# Side-chain replacements in a nanobody against a Streptomyces DUF7848 protein

The target is a DUF7848 domain-containing protein from an unclassified Streptomyces.

Target sequence: MSRALLRYVRHRIAQHPDTDVTYEAECLHCQWKATPSTDGAAVDVECMSHTGRSNHRGFRRICTSFAMVVRDDGQAPVMPGDGEQHSRPREGPTALA

Starting nanobody, numbered sequentially along the chain: ELQLVESGGGLVQAGGSLTVSCAASGFTFRYFRMHWSRQAPGKERELVATISAGGNAEYADTVKGRFTISRDNAKNTLYLQMNSLKPEDTAMYYCARRNLFDLDYYYWGQGTQVTVSG

Folding the sequences together gives this model.
């Protein structure tokens, strides 16, 4: 049995599989906010329409994403220990493809 | 505190329709893919439908064409419209979100019972 050695394996960032990138915007001049969406162009259109109605031109834009580090050879990441399971009951994995 | 509360279950005749819903709280609902599962007596829990944050839906073969999953991100609510119901659809229906830390686990609600007679 070989000794366990730290191995260098290339890794990459991948989108977390149960999330999507979401986009939000809020006016810097008033309390108006765009409808949050996974379509960033739709959010930008709402901002431009707000400018047309209000002449307010400045917006904070927010992009939210969740990611996991995965191995470059396609294997799932190694998950840390299960600290959350002691507080809440859980059911088994999904079979839906 | 993360909570998923299913409602809308009941008794319905075969061939009928029913909509169940799930009120979500304690997390930012719009970020997450959401799932419906069901468990019939004496059987293992099975996933029925899933919907991405952006509204793209996938279904188990046994319900495809009869069931529609949808979501209202402004109301933090998940829906399952069930049409052409069969006695085999009798089950406890659960709303679910996958654990971000451990992809093998889900948070589940208490469920809502759907019973199809005939």
């Amino acid at each position: 049995m070989s000794r366990a050695l730290l191995r260098y394996v290339r890794h990459r960032i991948a989108q977390h599989p149960d999330t999507d990138v979401t986009y939000e915007a809020e006016c810097l001049h008033c309390q108006w906010k765009a409808t949050p969406s996974t379509d960033g162009a739709a959010v930008d259109v709402e901002c431009m329409s707000h400018t047309g109605r209000s002449n307010h031109r400045g917006f904070r834009r927010i992009c939210t994403s969740f990611a996991m580090v995965v191995r470059d050879d396609g294997q799932a990441p190694v998950m840390p220990g299960d600290g959350e399971q002691h507080s809440r009951p859980r059911e088994g994995p999904t079979a839906l493809a | 505190e993360l909570q998923l509360v299913e409602s809308g279950g009941g008794l319905v005749q075969a061939g009928g329709s029913l909509t169940v819903s799930c009120a979500a709280s304690g997390f930012t609902f719009r970020y997450f893919r959401m799932h419906w599962s069901r468990q019939a007596p004496g059987k293992e829990r099975e996933l029925v439908a899933t919907i991405s944050a952006g509204g793209n839906a996938e279904y188990a073969d046994t319900v495809k064409g009869r069931f529609t999953i949808s979501r209202d991100n402004a109301k933090n609510t998940l829906y399952l419209q069930m049409n052409s119901l069969k006695p085999e659809d009798t089950a406890m229906y659960y709303c679910a979100r996958r654990n971000l830390f451990d992809l093998d686990y889900y948070y589940w609600g208490q469920g809502t019972q759907v019973t199809v007679s005939g």

All structures and outcomes here are a structural model's predictions, plausible but not verified by measurement.

## 1. Positions 30, 33 and 101

The first variant changes the binder's R to K at position 30, R to Y at position 33 and F to T at position 101. In silico, it performs about as well as the starting design, which remains the current lead.

In CDR1, K30 keeps the salt bridge to target E24 but loses contact with target P36. Y33 keeps the backbone hydrogen bond to target D18, trading a salt bridge there for a hydrogen bond to target D20 and broader packing. T101, in CDR3, only grazes target M68. The binder shifts, and gains may offset losses.

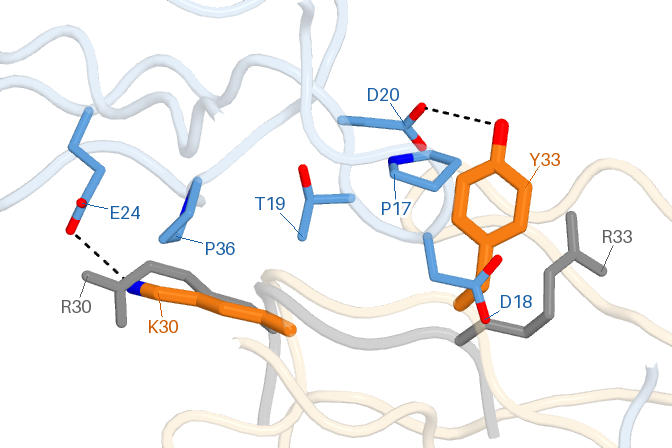
R to Y at position 33 and R to K at position 30 near target D18, D20, E24 and P36, with old side chains gray, new ones orange and target residues blue. These views use one predicted model apiece and draw its polar contacts as dashes; the description keeps to bonds found in a majority of the models.

## 2. Position 105

Changing Y to L at position 105 makes little difference in silico, so the current lead stays. In CDR3, Y105 rests against target R90, whereas leucine only brushes target R88 in a shifted complex. The ring's contact appears dispensable.

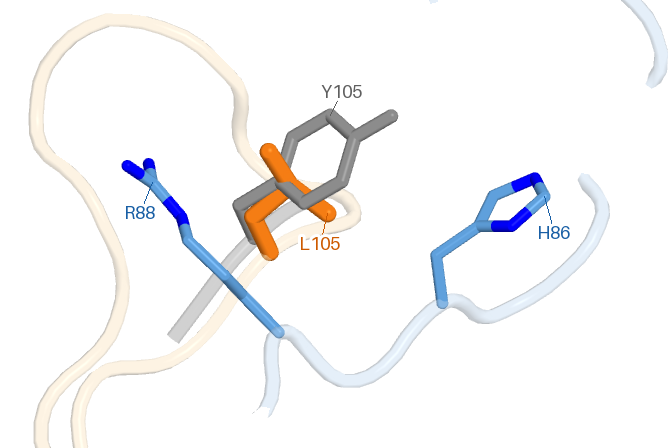
Y to L at position 105 near target H86 and R88, with the old binder overlaid on the new pose.

## 3. Positions 54, 98 and 104

This variant combines G to Y at position 54, R to Y at position 98 and D to E at position 104. It underperforms the current lead in silico and is set aside.

In the current lead, G54 in CDR2 hydrogen-bonds through its backbone to target D20, R98 in CDR3 forms a salt bridge with target D18, and the binder's D104 has no lasting partner. The variant cannot be placed reliably, so lost charge pairing and crowding at position 54 are only possible explanations.

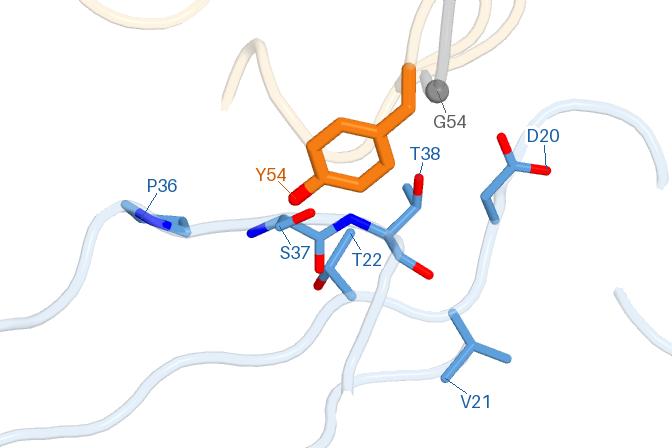
G to Y at position 54 near target D20, P36 and T38, with the variant overlaid on the earlier pose.

## 4. Positions 98, 99 and 106

Within CDR3, the replacements are R to K at position 98, N to R at position 99 and Y to V at position 106. Together they underperform in silico, and none is kept.

Lysine preserves the charge that pairs with target D18, but lacks arginine's broad hydrogen-bonding group. Beforehand, N99 has no stable contact and Y106 only skims target R90, E91 and G92. The new arrangement is too uncertain to assign blame.

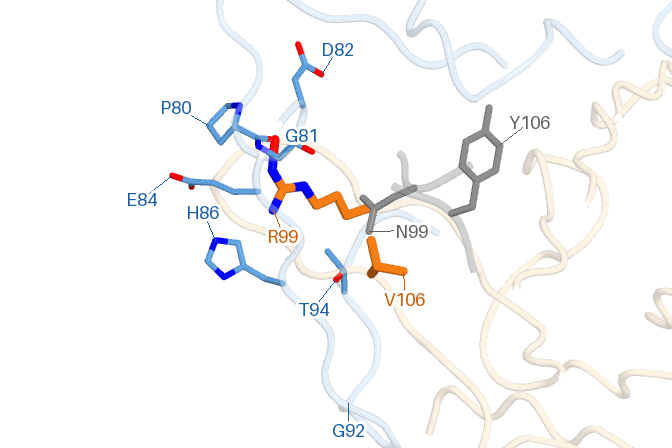
N to R at position 99 and Y to V at position 106, with target P80, D82, H86 and G92.

## 5. Positions 31, 52 and 106

With Y to F at position 31, S to D at position 52 and Y to R at position 106, the binder underperforms in silico. The current lead is unchanged.

Its Y31 lies against target T22, T64 and F66, while its S52 and Y106 touch the target only lightly. Phenylalanine removes a hydroxyl, and aspartate brings a negative charge near target D20. Repulsion is plausible, but no dependable placement shows it.

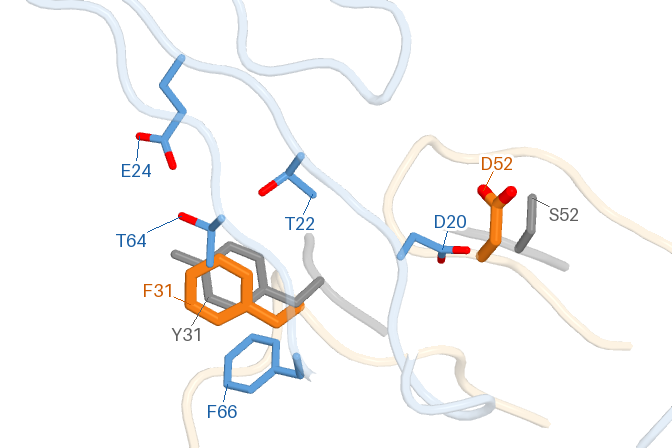
Y to F at position 31 and S to D at position 52, with target D20, T22, T64 and F66.

## 6. Position 30

A single replacement, R to Y at position 30, outperforms the starting design in silico and gives the new current lead.

The salt bridge to target E24 becomes a hydrogen bond, and the tyrosine lies against both E24 and P36 of the target. A ring with a polar tip seems to suit this pairing of a carboxylate and a proline. As the binder shifts, its H35 and R98 also reach target P80, and its W108 meets target P89.

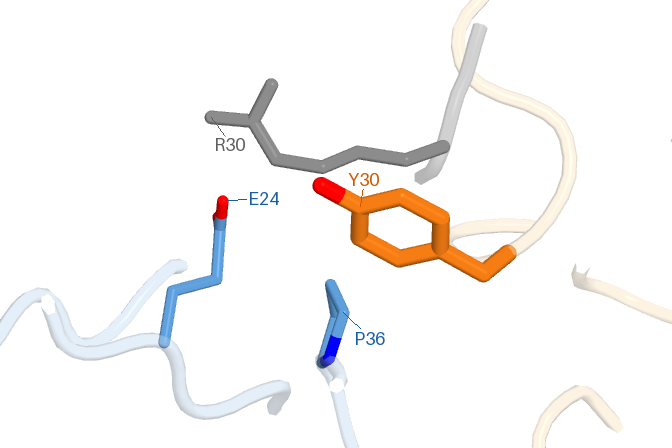
R to Y at position 30 beside target E24 and P36.

## 7. Position 100

The variant with L to T at position 100 underperforms the current lead in silico, so leucine stays.

Both residues make a backbone hydrogen bond to target H16, but only leucine packs against target H16 and F66. The binder moves, losing the contacts of its H35 and R98 with target P80 and of its L103 with target H16. Threonine is probably too short and polar for this aromatic patch.

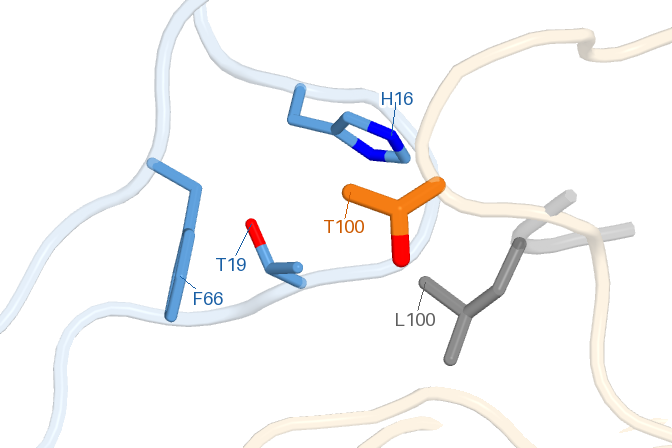
L to T at position 100 with target H16, T19 and F66.

## 8. Positions 28, 54 and 105

Here T to P at position 28 accompanies G to S at position 54 and Y to F at position 105. The combination underperforms in silico and is dropped.

Position 28 has no persistent contact either way. S54 keeps the backbone bond to target D20 and adds contact with target T38. F105 retains target P89 but loses target R90, while the shifted binder's Y106 reaches target P80. These contacts do not clearly explain the decline.

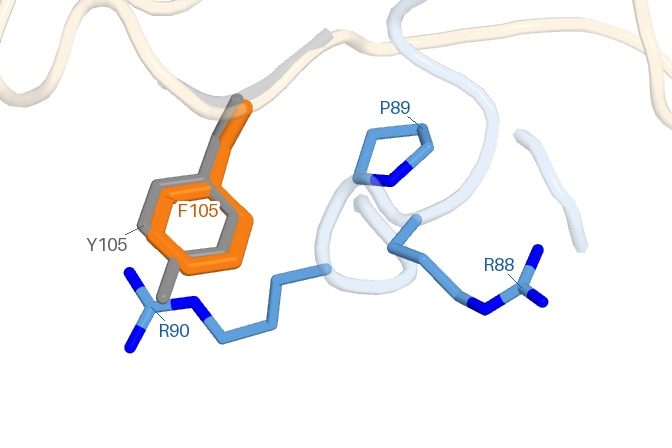
Y to F at position 105 with target R88, P89 and R90.

## 9. Positions 30, 54 and 107

This variant carries Y to V at position 30, G to Y at position 54 and Y to M at position 107. It underperforms by a wide margin in silico, leaving the current lead in place.

Valine's side chain cannot reproduce Y30's hydrogen bond to target E24, and tyrosine again adds bulk near target D20. The original Y107 has only glancing contacts with target G92 and T94. Positions 30 and 54 are reasonable suspects, though the model finds no convincing placement.

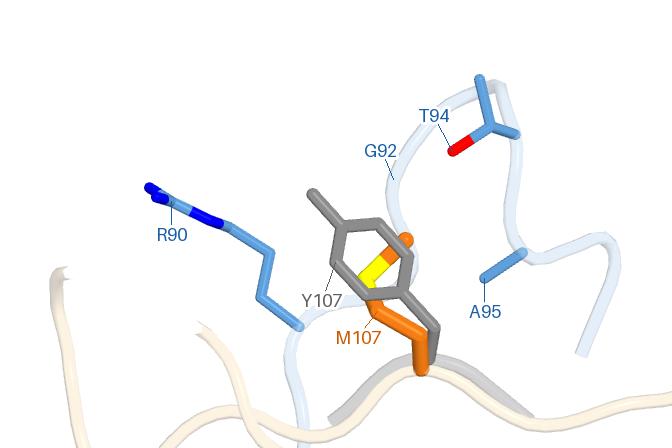
Y to M at position 107 near target R90, G92 and T94, with the variant overlaid on the earlier pose.

## 10. Position 104

Changing D to S at position 104 leaves performance in silico about level, and is not carried forward. Aspartate skims target S87 and R88, while serine settles against target H86. The negative charge seems unnecessary here.

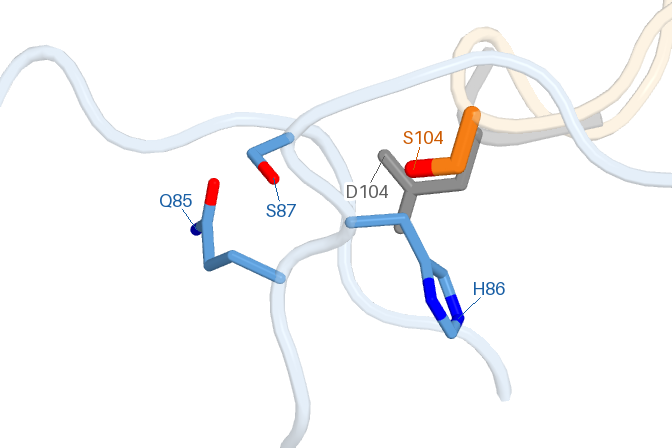
D to S at position 104 with target Q85, H86 and S87.

## 11. Position 105

A variant with Y to H at position 105 roughly matches the current lead in silico, and tyrosine is retained. The binder shifts, exchanging contacts with target P89 and R90 for one with target A97. As with leucine, this position changes partners at little apparent cost.

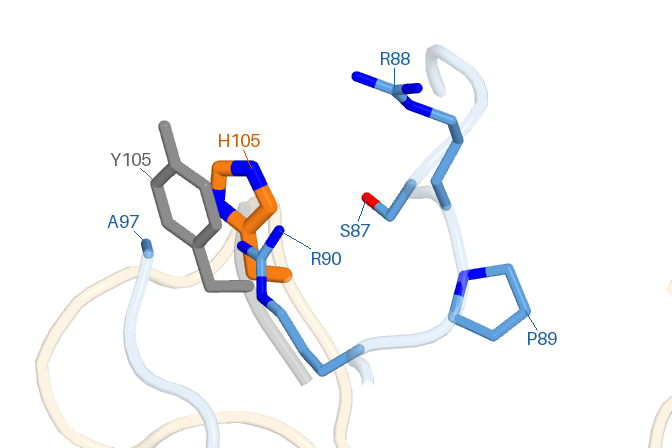
Y to H at position 105 with target P89, R90 and A97.

## 12. Position 98

On its own, R to Y at position 98 underperforms in silico and is not kept.

Tyrosine still touches target D18 and P80 and adds target H16, but cannot form the salt bridge to D18. In the shifted complex, the binder's Y105 gains target R88 and its H35 loses target P80. Extra packing apparently fails to compensate for the lost charge pair.

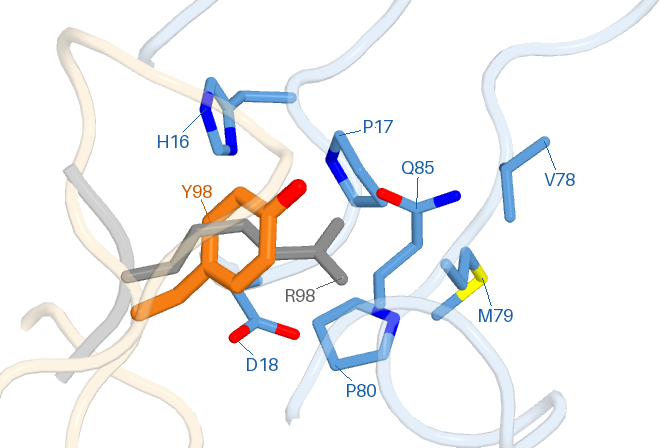
R to Y at position 98 with target H16, D18 and P80.

## 13. Position 98

With R to S at position 98, the binder also underperforms in silico, so arginine stays.

Serine touches target D18 and hydrogen-bonds to it, but the salt bridge and the contact with target P80 disappear. The binder moves, its H35 losing a hydrogen bond to target D18 as its W108 gains target S87. Both neutral replacements suggest that this aspartate favors a positive partner.

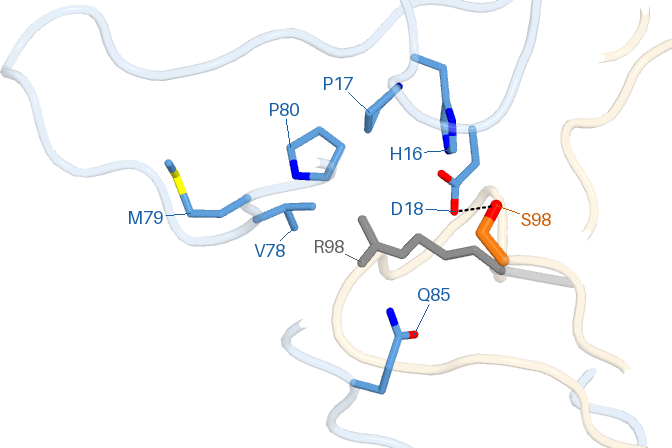
R to S at position 98 with target H16, D18 and P80.

## 14. Position 54

Changing G to A at position 54 is about neutral in silico, and the current lead keeps glycine.

Alanine preserves the backbone bond to target D20 and adds contact with target T38 as the binder shifts. A methyl group evidently fits. The variants carrying serine or tyrosine here include other replacements, so they set no firm size limit.

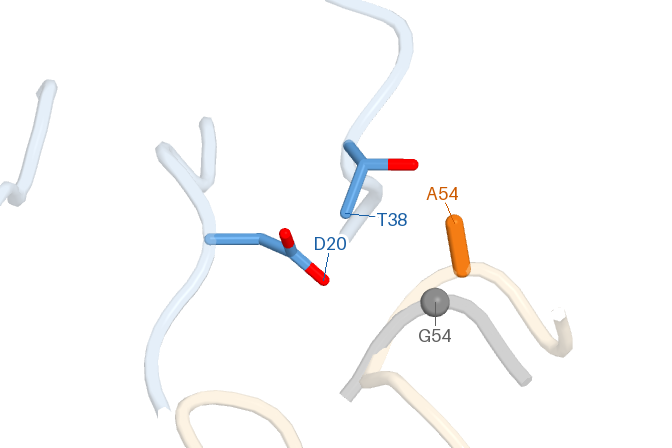
G to A at position 54 with target D20 and T38.

## 15. Position 35

The replacement of H to V at position 35 outperforms in silico, and this variant becomes the current lead.

Valine gives up histidine's hydrogen bond to target D18 but stays against target P80. The binder's R33 gains salt bridging to target D18 and a hydrogen bond to the backbone of target P17. Its T50 reaches target P80, while its L103 loses target H16. A nonpolar side chain suits proline, and R33 may compensate for the missing bond.

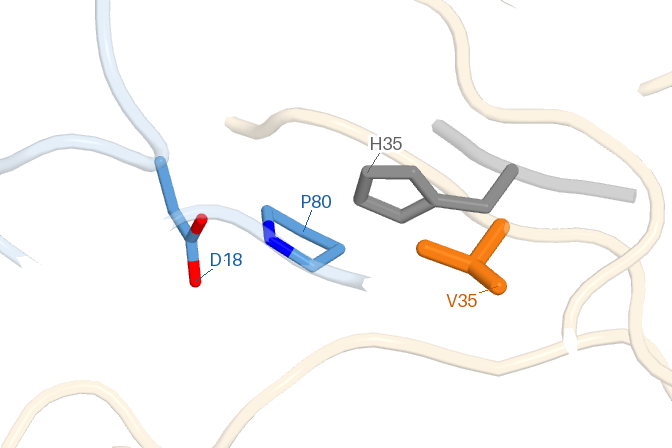
H to V at position 35 with target D18 and P80.

## 16. Positions 35, 99 and 106

This variant combines V to H at position 35, N to S at position 99 and Y to F at position 106. It outperforms the current lead in silico, and all three replacements are carried forward.

H35 recovers its hydrogen bond to target D18. S99 makes a backbone hydrogen bond to target H16, where asparagine has no steady partner. Position 106 leaves its packing with target P89 and backbone bonds with target R90 and G92 to lie against target V78, M79 and P80, a nonpolar stretch suited to phenylalanine.

In the shifted complex, the binder's S37 bonds to the backbone of target P80, and its R98 and L103 meet target H16. Its R33 loses the bond to target P17, salt bridging to target D18 and contact with target P80. The rearrangement may explain the gain, but no replacement can be credited alone.

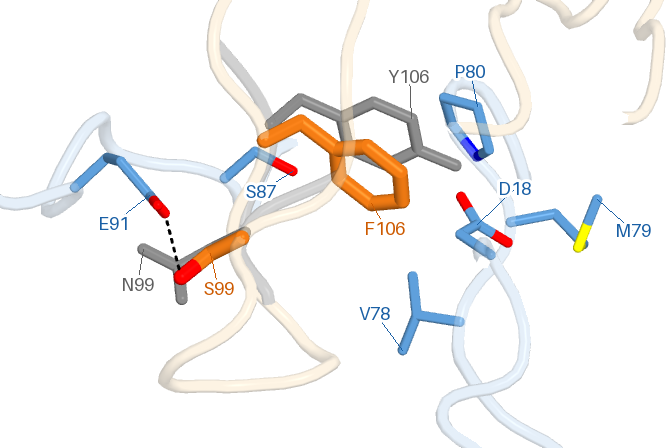
Y to F at position 106 and N to S at position 99 near target D18, V78, M79 and P80, with the old binder overlaid on the new pose.

## 17. Positions 30, 101 and 107

Next come Y to L at position 30, F to E at position 101 and Y to N at position 107. In silico the variant underperforms, and the current lead stands.

L30 touches target T22 and P36 but loses tyrosine's hydrogen bond and packing with target E24. E101 remains peripheral, N107 comes against target R90, and the binder's Y31 gains a backbone bond with target D20. Losing target E24 may outweigh these gains, although that effect is not isolated.

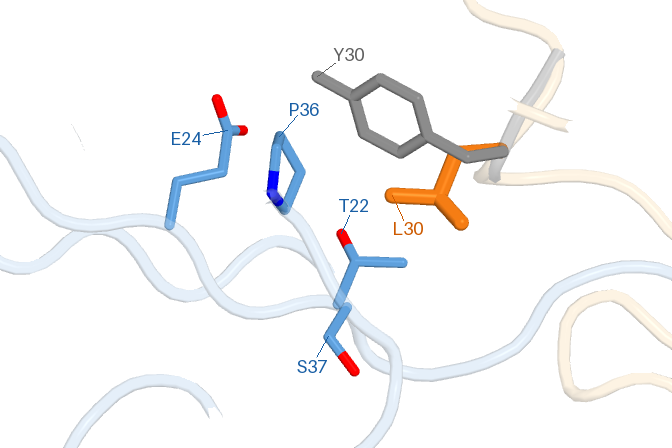
Y to L at position 30 with target T22, E24 and P36.

## 18. Position 99

Changing S to R at position 99 makes the binder underperform severely in silico, so serine stays.

Arginine contacts target A97, and the backbone bond to target H16 passes to the binder's L100. As the complex shifts, the binder's H35, S37 and L47 all lose contacts with target P80. The long, charged side chain probably disturbs the fit well beyond its own site.

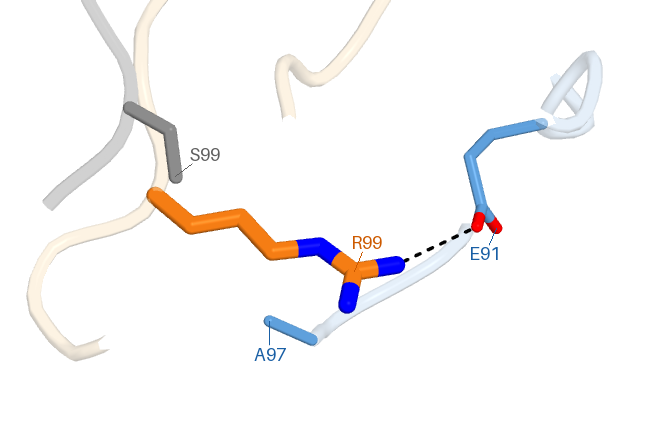
S to R at position 99 with target E91 and A97.

## What the target favors

The best design is variant 16, which far outperforms the start in silico and has a moderately confident predicted interface. Its net replacements are R to Y at position 30, N to S at position 99 and Y to F at position 106.

Final sequence: ELQLVESGGGLVQAGGSLTVSCAASGFTFYYFRMHWSRQAPGKERELVATISAGGNAEYADTVKGRFTISRDNAKNTLYLQMNSLKPEDTAMYYCARRSLFDLDYFYWGQGTQVTVSG

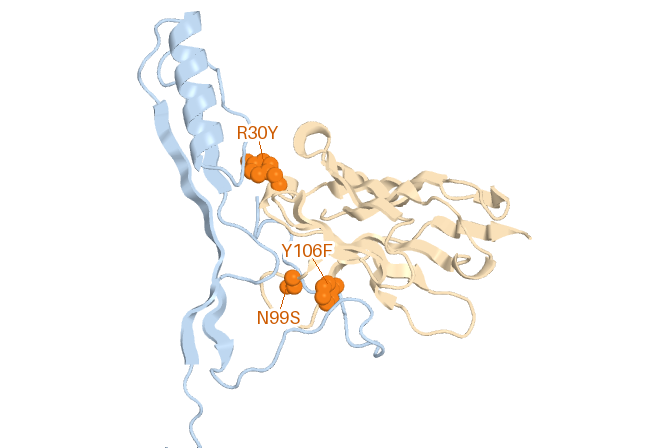
The whole final complex, with the target pale blue, the binder pale orange and side chains that differ from the start as orange spheres.

The predictions favor polar partners for the target's acidic residues: arginine at binder position 98 for target D18, and tyrosine at position 30 for target E24 and nearby P36. The backbones of the binder's R33, A53 and S99 bond to target D18, D20 and H16, respectively. Position 35 accepts histidine or valine, depending on its surroundings.

They also favor nonpolar packing. The binder's Y31 covers target T22, T64 and F66, its L100 meets target H16 and F66, and its L103 meets target H16, P17 and M68. Its F106, with framework L47 and W108, gathers around target P80. Of these, only position 100 is tested alone.

Binder positions 104 and 105 tolerate the single replacements tried, and position 54 accepts glycine or alanine, with bulk there remaining suspect. The predictions argue most clearly against removing the positive charge at position 98, putting a short polar residue at position 100, or replacing the small serine at position 99 with arginine.